Biochemist: A tyrosine sits on a strand at this site, among acidic and hydrophobic side chains. It belongs to our target, a DUF2283 domain-containing protein from an unclassified Pseudonocardia, and the binder is a nanobody.

The target sequence: MSVTLELDTSGDVAYLRFERLSADDARRVRTALVEDRQGVMYGALDFENEGKGRMVGLEILNASKRLPGRWLSEGENGE

The starting nanobody, numbered sequentially: EVQLVESGGGLVQAGGSLRLSCAASGRTDSVKTMGWFRQAPGKERTFVARIELLNDSTYYADSVKGRFTISRDNAKNTVYLQMNSLKPEDTAIYYCAAGLRAFFSGEYDYWGQGTQVTVSS

Computed backbone of the complex, before any changes:
Amino acid sequence: MSVTLELDTSGDVAYLRFERLSADDARRVRTALVEDRQGVMYGALDFENEGKGRMVGLEILNASKRLPGRWLSEGENGE
Amino acid sequence: EVQLVESGGGLVQAGGSLRLSCAASGRTDSVKTMGWFRQAPGKERTFVARIELLNDSTYYADSVKGRFTISRDNAKNTVYLQMNSLKPEDTAIYYCAAGLRAFFSGEYDYWGQGTQVTVSS
Repeated sequence: MSVTLELDTSGDVAYLRFERLSADDARRVRTALVEDRQGVMYGALDFENEGKGRMVGLEILNASKRLPGRWLSEGENGE
Repeated sequence: EVQLVESGGGLVQAGGSLRLSCAASGRTDSVKTMGWFRQAPGKERTFVARIELLNDSTYYADSVKGRFTISRDNAKNTVYLQMNSLKPEDTAIYYCAAGLRAFFSGEYDYWGQGTQVTVSS
């Protein structure tokens, strides 16, 4: 099992991918948003099978400020 | 396949308002979120706003909170971005996006062709 870190610099979003899904399975992902009580959005948790299955990835907002800088360099090329 | 068509861009004076529209067609039943990104000249495309289509929860980039409002038409596959108190810094090509993820743009996203918004001082 491998975990990959992908960086989307356009939105400053990092994605920790646990599973690569088929197109059909990707359409059935349920997303749970991560927001604190003051309205600060941190990211999202993505679960397969309409939320009944395993976590398939993590989305992390403001990645440049929230992830260690060494990870940002390694994640810039995708997987 | 999902097709997205943006409209409503244009030239506006600082302090003014514009309303962008994005109409989605095709296999829209699998789309979880719709939103807006923008790209200013010489810069990377950045997140603006999104709406979760199942529960209408909305999320905004800090730079537009309080000024921009994303909404949708419950009877149509159309999403709107109301942009108030516009600043020259809002000048960009605005892209509608439909996705199977909340924030990460990648292999599961669909994109429109973009609509230009120019805010003059």

How do they meet?

Structural biologist: Every structure and binding effect here is computed, not observed. That tyrosine, target Tyr15, touches binder Arg101 and Phe104 in CDR3. Binder Phe103 lies against a hydrophobic patch including target Leu33, Met41 and Leu61, while the backbone of binder residues 102 to 104 hydrogen-bonds to target Glu59.

Biochemist: Is the Y108V variant predicted to bind more strongly or more weakly than the start?

Structural biologist: More weakly, with no reliable pose. Binder Tyr108, in CDR3, has no steady target contact, so the contacts don't explain why.

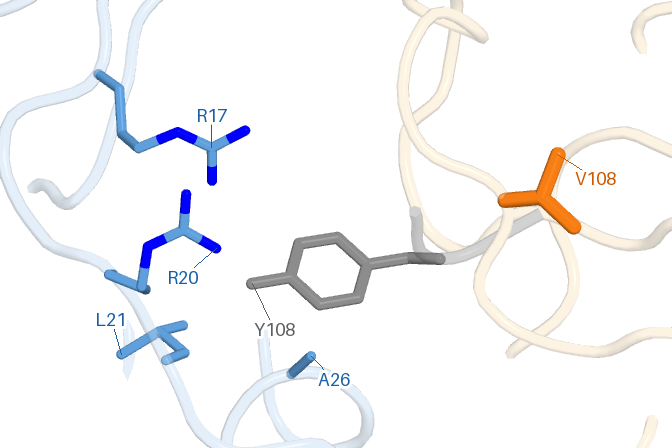
Y108V near target Arg17, Arg20 and Leu21, with the old side chain gray, the new one orange and target residues blue. The close-ups each come from a single predicted structure, whose polar contacts are dashed; the description keeps to bonds found in a majority of the models.

Biochemist: What's the likely effect of R50L, F104R and S105H?

Structural biologist: Likely a loss in binding, and the pose becomes uncertain. In the lead, binder Phe104 covers target Val13 and Tyr15, and binder Ser105 hydrogen-bonds to target Asp8. Arginine may suit that partly hydrophobic surface poorly, but three substitutions share the result.

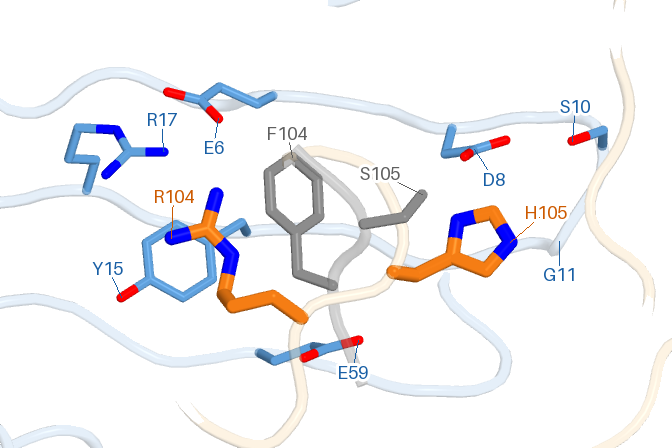
F104R and S105H near target Asp8, Tyr15 and Glu59.

Biochemist: Is the predicted effect of K32D, F103I and F104L positive, negative or null?

Structural biologist: Negative, with no dependable pose. Both binder rings become smaller aliphatic groups, perhaps filling their sites less well, while CDR1 reverses a charge beside target Val29.

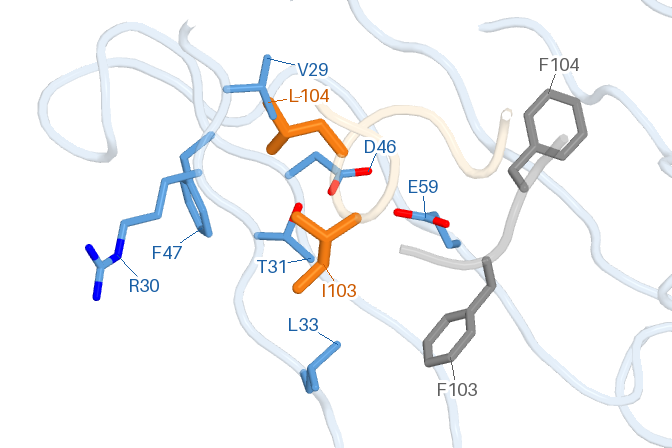
F103I and F104L overlaid on the earlier pose, near target Thr31, Leu33 and Glu59.

Biochemist: Explain what A102K and F104Y do.

Structural biologist: They impair predicted binding and leave the placement unclear. Both binder positions hydrogen-bond through their backbone to target Glu59 in the lead. A long lysine or an added hydroxyl could disturb that close approach.

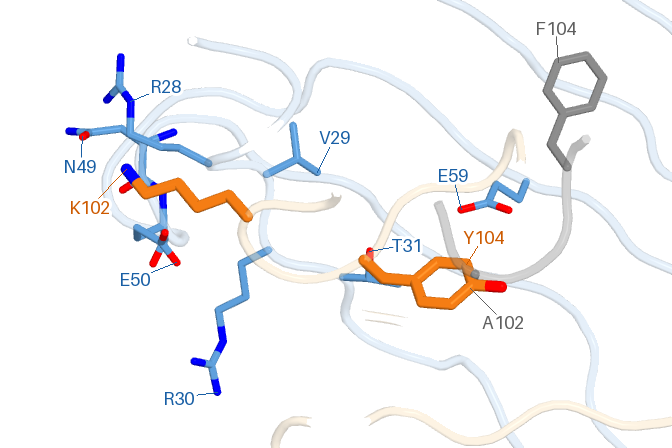
A102K and F104Y overlaid on the earlier pose, near target Val29, Thr31 and Glu59.

Biochemist: Is Y59W with F104W predicted to be an improvement?

Structural biologist: Yes, and it becomes the current lead. The pose shifts: binder Trp59 in CDR2 reaches target Leu61, where tyrosine had no steady contact, and binder Trp104 adds target Leu7 and Ala14. Broader hydrophobic contact may outweigh a lost salt bridge to target Arg20.

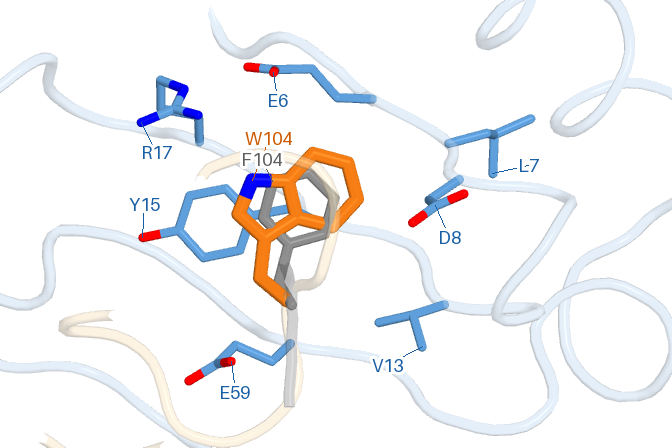
F104W near target Leu7, Val13 and Tyr15.

Biochemist: Do K32L and L54Y make a stronger or weaker predicted binder?

Structural biologist: Much weaker, without a trustworthy pose. Leucine cannot replace binder Lys32's hydrogen bond to the backbone of target Val29, and tyrosine may crowd the spot where binder Leu54 meets target Thr31 and Leu33.

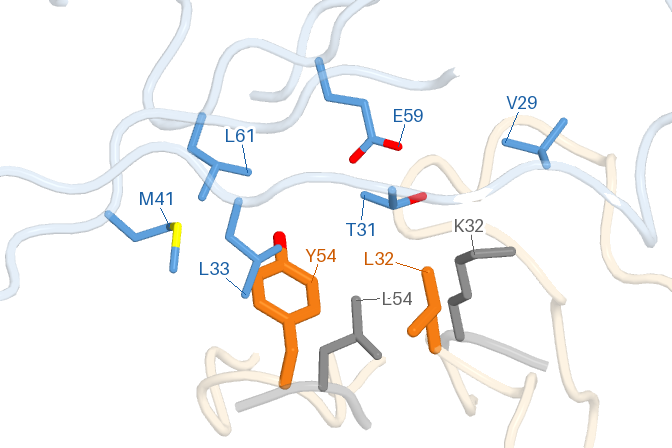
K32L and L54Y near target Val29, Thr31 and Leu33.

Biochemist: What's the likely effect of N55D and F103I?

Structural biologist: Likely a large loss, with no settled pose. Binder Asn55 rests against target Leu33, an awkward neighbour for a charge, and isoleucine probably cannot span the patch that binder Phe103 covers.

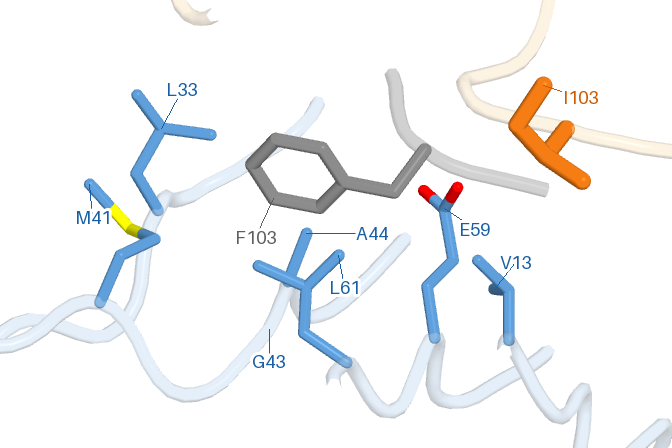
F103I overlaid on the earlier pose, near target Leu33, Met41 and Leu61.

Biochemist: Are W59Y, W104F and G106N together positive, negative or null?

Structural biologist: Negative, by prediction. Binder Asn106 gains a hydrogen bond to the backbone of target Leu7, but the smaller rings give up target Leu61 at position 59, and Leu7 and Ala14 at 104. An extra hydrogen bond doesn't guarantee a gain.

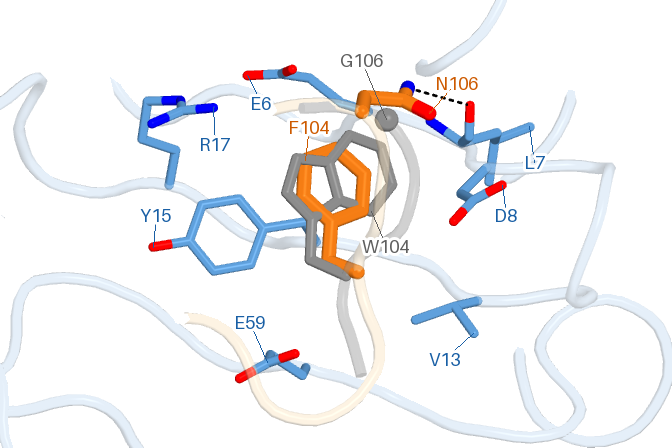
W104F and G106N near target Leu7, Asp8 and Tyr15.

Biochemist: Explain what W59Y does alone.

Structural biologist: It leaves predicted binding about unchanged, so we keep tryptophan. The binder's ring trades target Leu61 for Ser10 and Gly11, and binder Arg50 gains a salt bridge to target Asp8 as Lys32 loses its contacts. The previous loss therefore seems to involve the CDR3 substitutions.

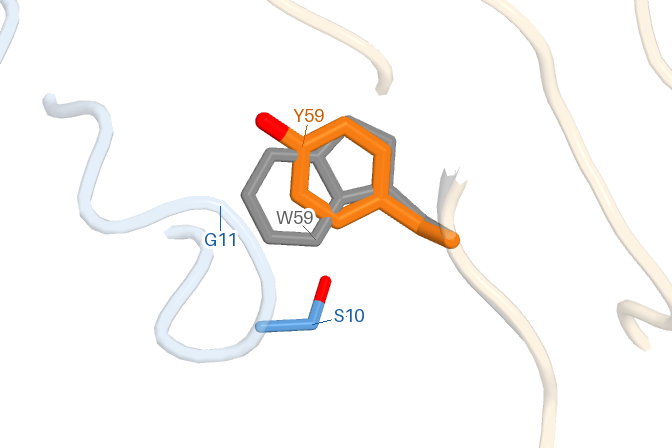
W59Y near target Ser10 and Gly11, with the old binder overlaid on the new pose.

Biochemist: Is F103S with S105V predicted to improve on the current lead?

Structural biologist: No, a large step backward, and the pose is unresolved. Serine offers the hydrophobic patch little, and valine lacks the hydroxyl that binder Ser105 presents to target Asp8.

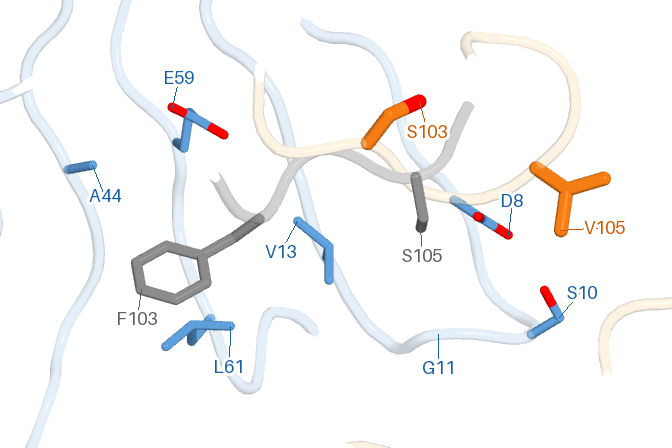
F103S and S105V overlaid on the earlier pose, near target Asp8, Ala44 and Leu61.

Biochemist: With L54G and Y110F, is predicted binding stronger or weaker?

Structural biologist: Far weaker, with no convincing placement. Glycine removes the side chain resting on target Thr31 and Leu33, and phenylalanine lacks the hydroxyl for binder Tyr110's hydrogen bond to target Arg27. Either could matter.

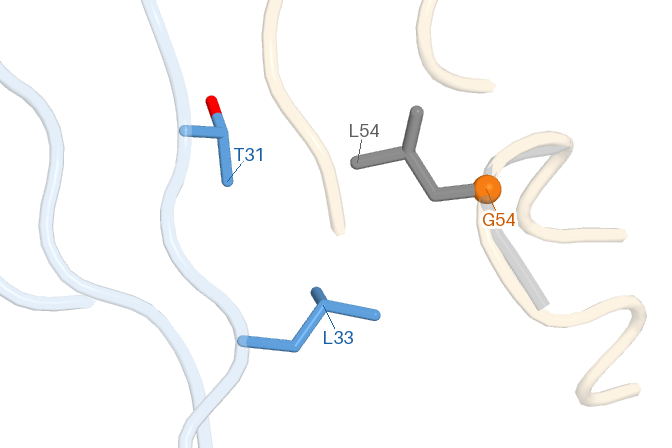
L54G overlaid on the earlier pose, near target Thr31 and Leu33.

Biochemist: What's the likely effect of E52V and W104F?

Structural biologist: Likely a large gain, giving a new lead. Binder Glu52 in CDR2 only grazed target Leu33, and valine makes no steady contact. Binder Phe104 keeps target Val13 and Tyr15, while framework Thr46 and Phe47 now engage the target's Ser10 loop. Removing an acid near a hydrophobic patch may help, but neither substitution is isolated.

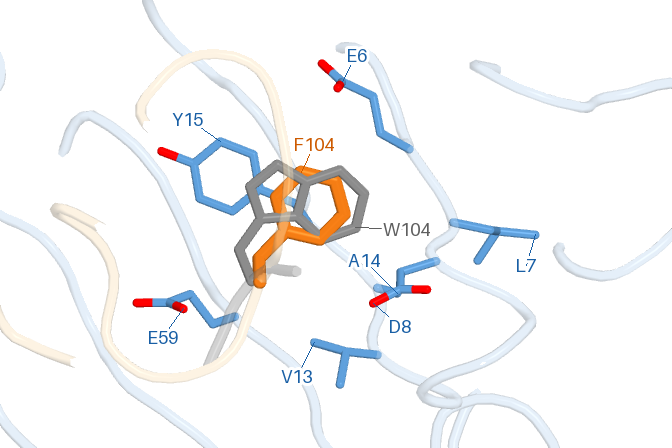
W104F near target Val13, Tyr15 and Glu59.

Biochemist: Is the effect of S30N, R101I and Y108G positive, negative or null?

Structural biologist: Strongly negative in the prediction. Binder Asn30 still touches target Arg27, but Ile101 loses arginine's salt bridge to target Asp46 and hydrogen bond to Tyr15. Binder Tyr108 now hydrogen-bonds to target Arg17 and the Leu21 backbone in the lead, and glycine forfeits both.

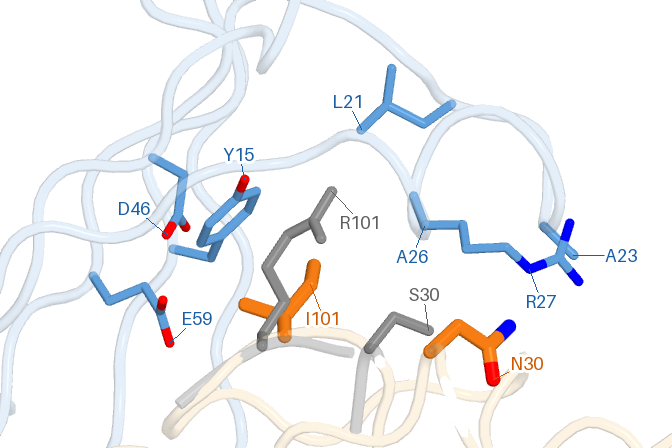
S30N and R101I near target Tyr15, Arg27 and Asp46.

Biochemist: Explain what D56N and W59Y do.

Structural biologist: They leave predicted binding much the same, so the lead stays. Binder residue 56 has no steady contact either way, and Tyr59 keeps target Leu61 while releasing Met41. Either ring seems adequate there.

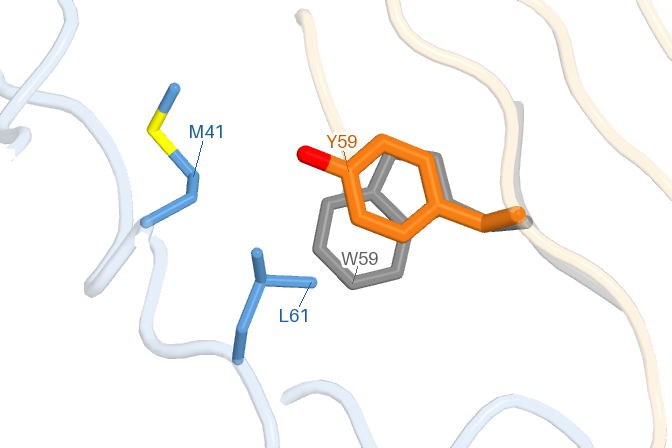
W59Y near target Met41 and Leu61.

Biochemist: Is R50S with F104L a predicted improvement?

Structural biologist: No, it is far worse, and no pose is convincing. Binder Arg50 only brushes target Asp8 and Val13, though its charge may suit that acidic neighbourhood. Leucine may also fit differently from the ring over target Tyr15. The two effects can't be separated.

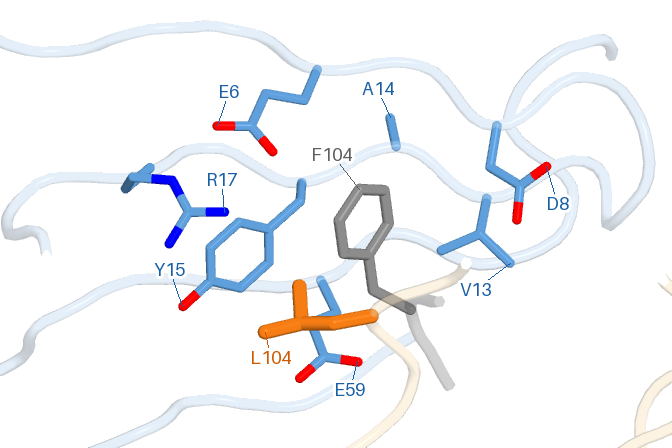
F104L near target Asp8, Val13 and Tyr15.

Biochemist: Do F104Q and Y108F give a stronger or weaker predicted binder?

Structural biologist: Weaker, in a shifted pose. Polar Gln104 of the binder leaves target Val13, Tyr15 and Glu59, just skimming Asp8, and Phe108 holds none of tyrosine's contacts. New polar links elsewhere apparently don't compensate.

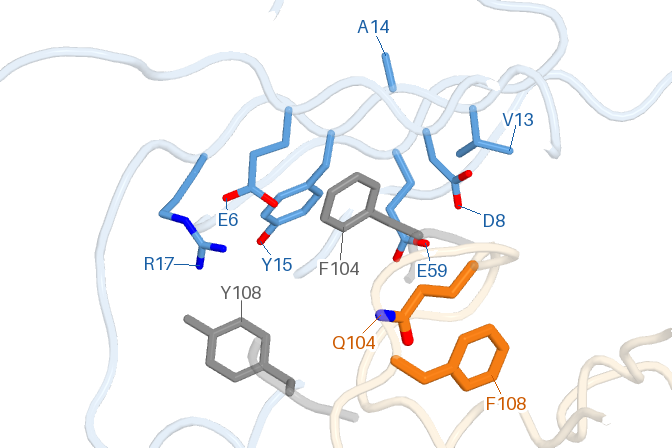
F104Q and Y108F, with target Asp8, Val13 and Tyr15.

Biochemist: What's the likely effect of R101A?

Structural biologist: Likely a loss. Alanine gives up target Tyr15 and the Asp46 salt bridge, and scarcely reaches Glu59. With the isoleucine variant, this suggests the position wants both length and positive charge.

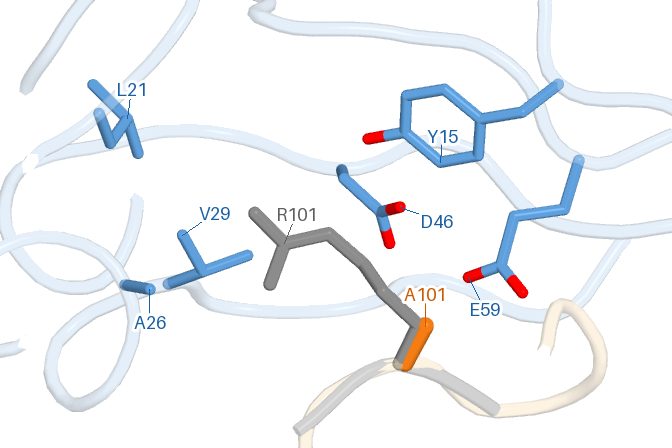
R101A near target Tyr15, Asp46 and Glu59.

Biochemist: Are T33S, D56N and W59Y together positive, negative or null?

Structural biologist: Positive by prediction, and all three carry forward. The last two were neutral as a pair, which points to T33S in this background. Binder Ser33 in CDR1 has no steady target contact, so its effect may be indirect; neighbouring binder Arg50 gains a salt bridge to target Asp8.

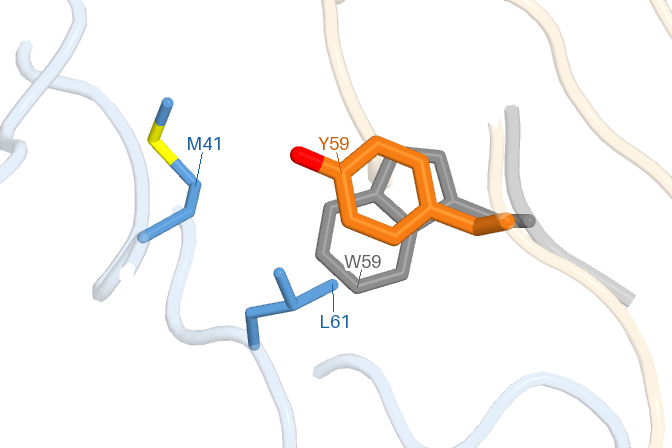
W59Y near target Met41 and Leu61.

Biochemist: Explain what F104V does.

Structural biologist: It enhances predicted binding and becomes the lead. Binder Val104 releases target Glu6, Leu7 and Asp8, adds Ala14, and keeps Val13, Tyr15 and the backbone bond to Glu59. Binder Arg101 gains a salt bridge to target Glu6, though Arg50 loses its own. Perhaps compact, beta-branched valine suits the backbone here and makes room for Arg101 in a way leucine might not.

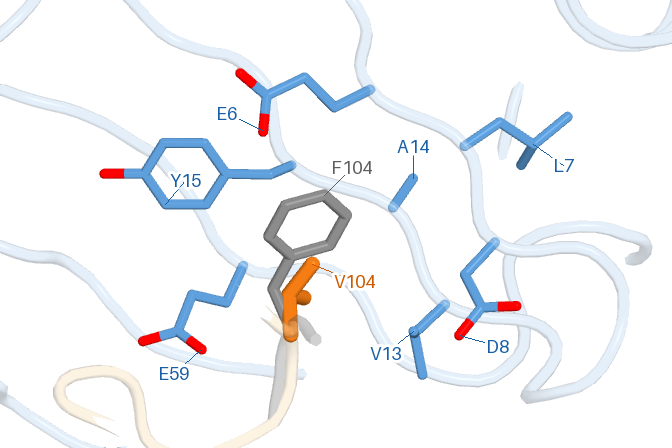
F104V near target Val13, Ala14, Tyr15 and Glu59.

Biochemist: Which design is best overall?

Structural biologist: That one, carrying T33S, E52V, D56N and F104V. It is predicted to bind far better than the start, with a confident interface.

Its sequence: EVQLVESGGGLVQAGGSLRLSCAASGRTDSVKSMGWFRQAPGKERTFVARIVLLNNSTYYADSVKGRFTISRDNAKNTVYLQMNSLKPEDTAIYYCAAGLRAFVSGEYDYWGQGTQVTVSS

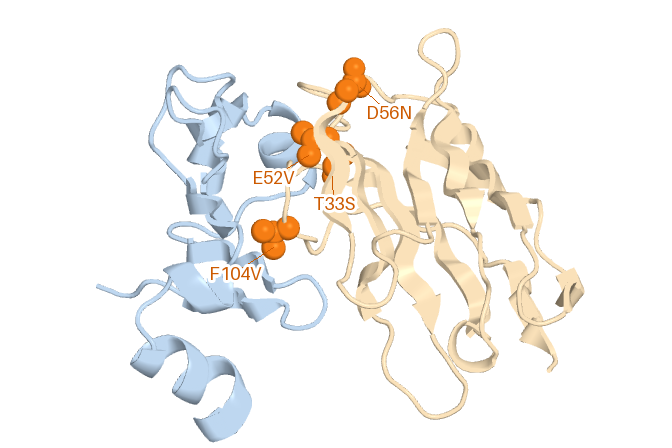
The final complex, target pale blue and binder pale orange, with side chains that differ from the start as orange spheres.

Biochemist: So what does this target want?

Structural biologist: The predictions favor a CDR3 whose backbone at 102 to 104 hydrogen-bonds to target Glu59, with Phe103 on the hydrophobic patch and Arg101 beside target Tyr15 and its acidic neighbours. Binder position 104 favors a hydrophobic side chain over target Val13 and Tyr15: phenylalanine and tryptophan serve, but valine does best in the final setting.

Around that core, they favor binder Tyr108 against the target's Leu21 backbone and helix, Leu54 against target Thr31 and Leu33, Lys32 bonding to the target's Val29 backbone, and either tyrosine or tryptophan at 59 near target Leu61. Binder Ser33 and Val52 accompany gains without steady contacts.

They disfavor stripping the arginine from 101 or the tyrosine from 108. Shrinking 103, replacing Leu54, and putting leucine or polar residues at 104 also look best avoided, though those appear only alongside other substitutions.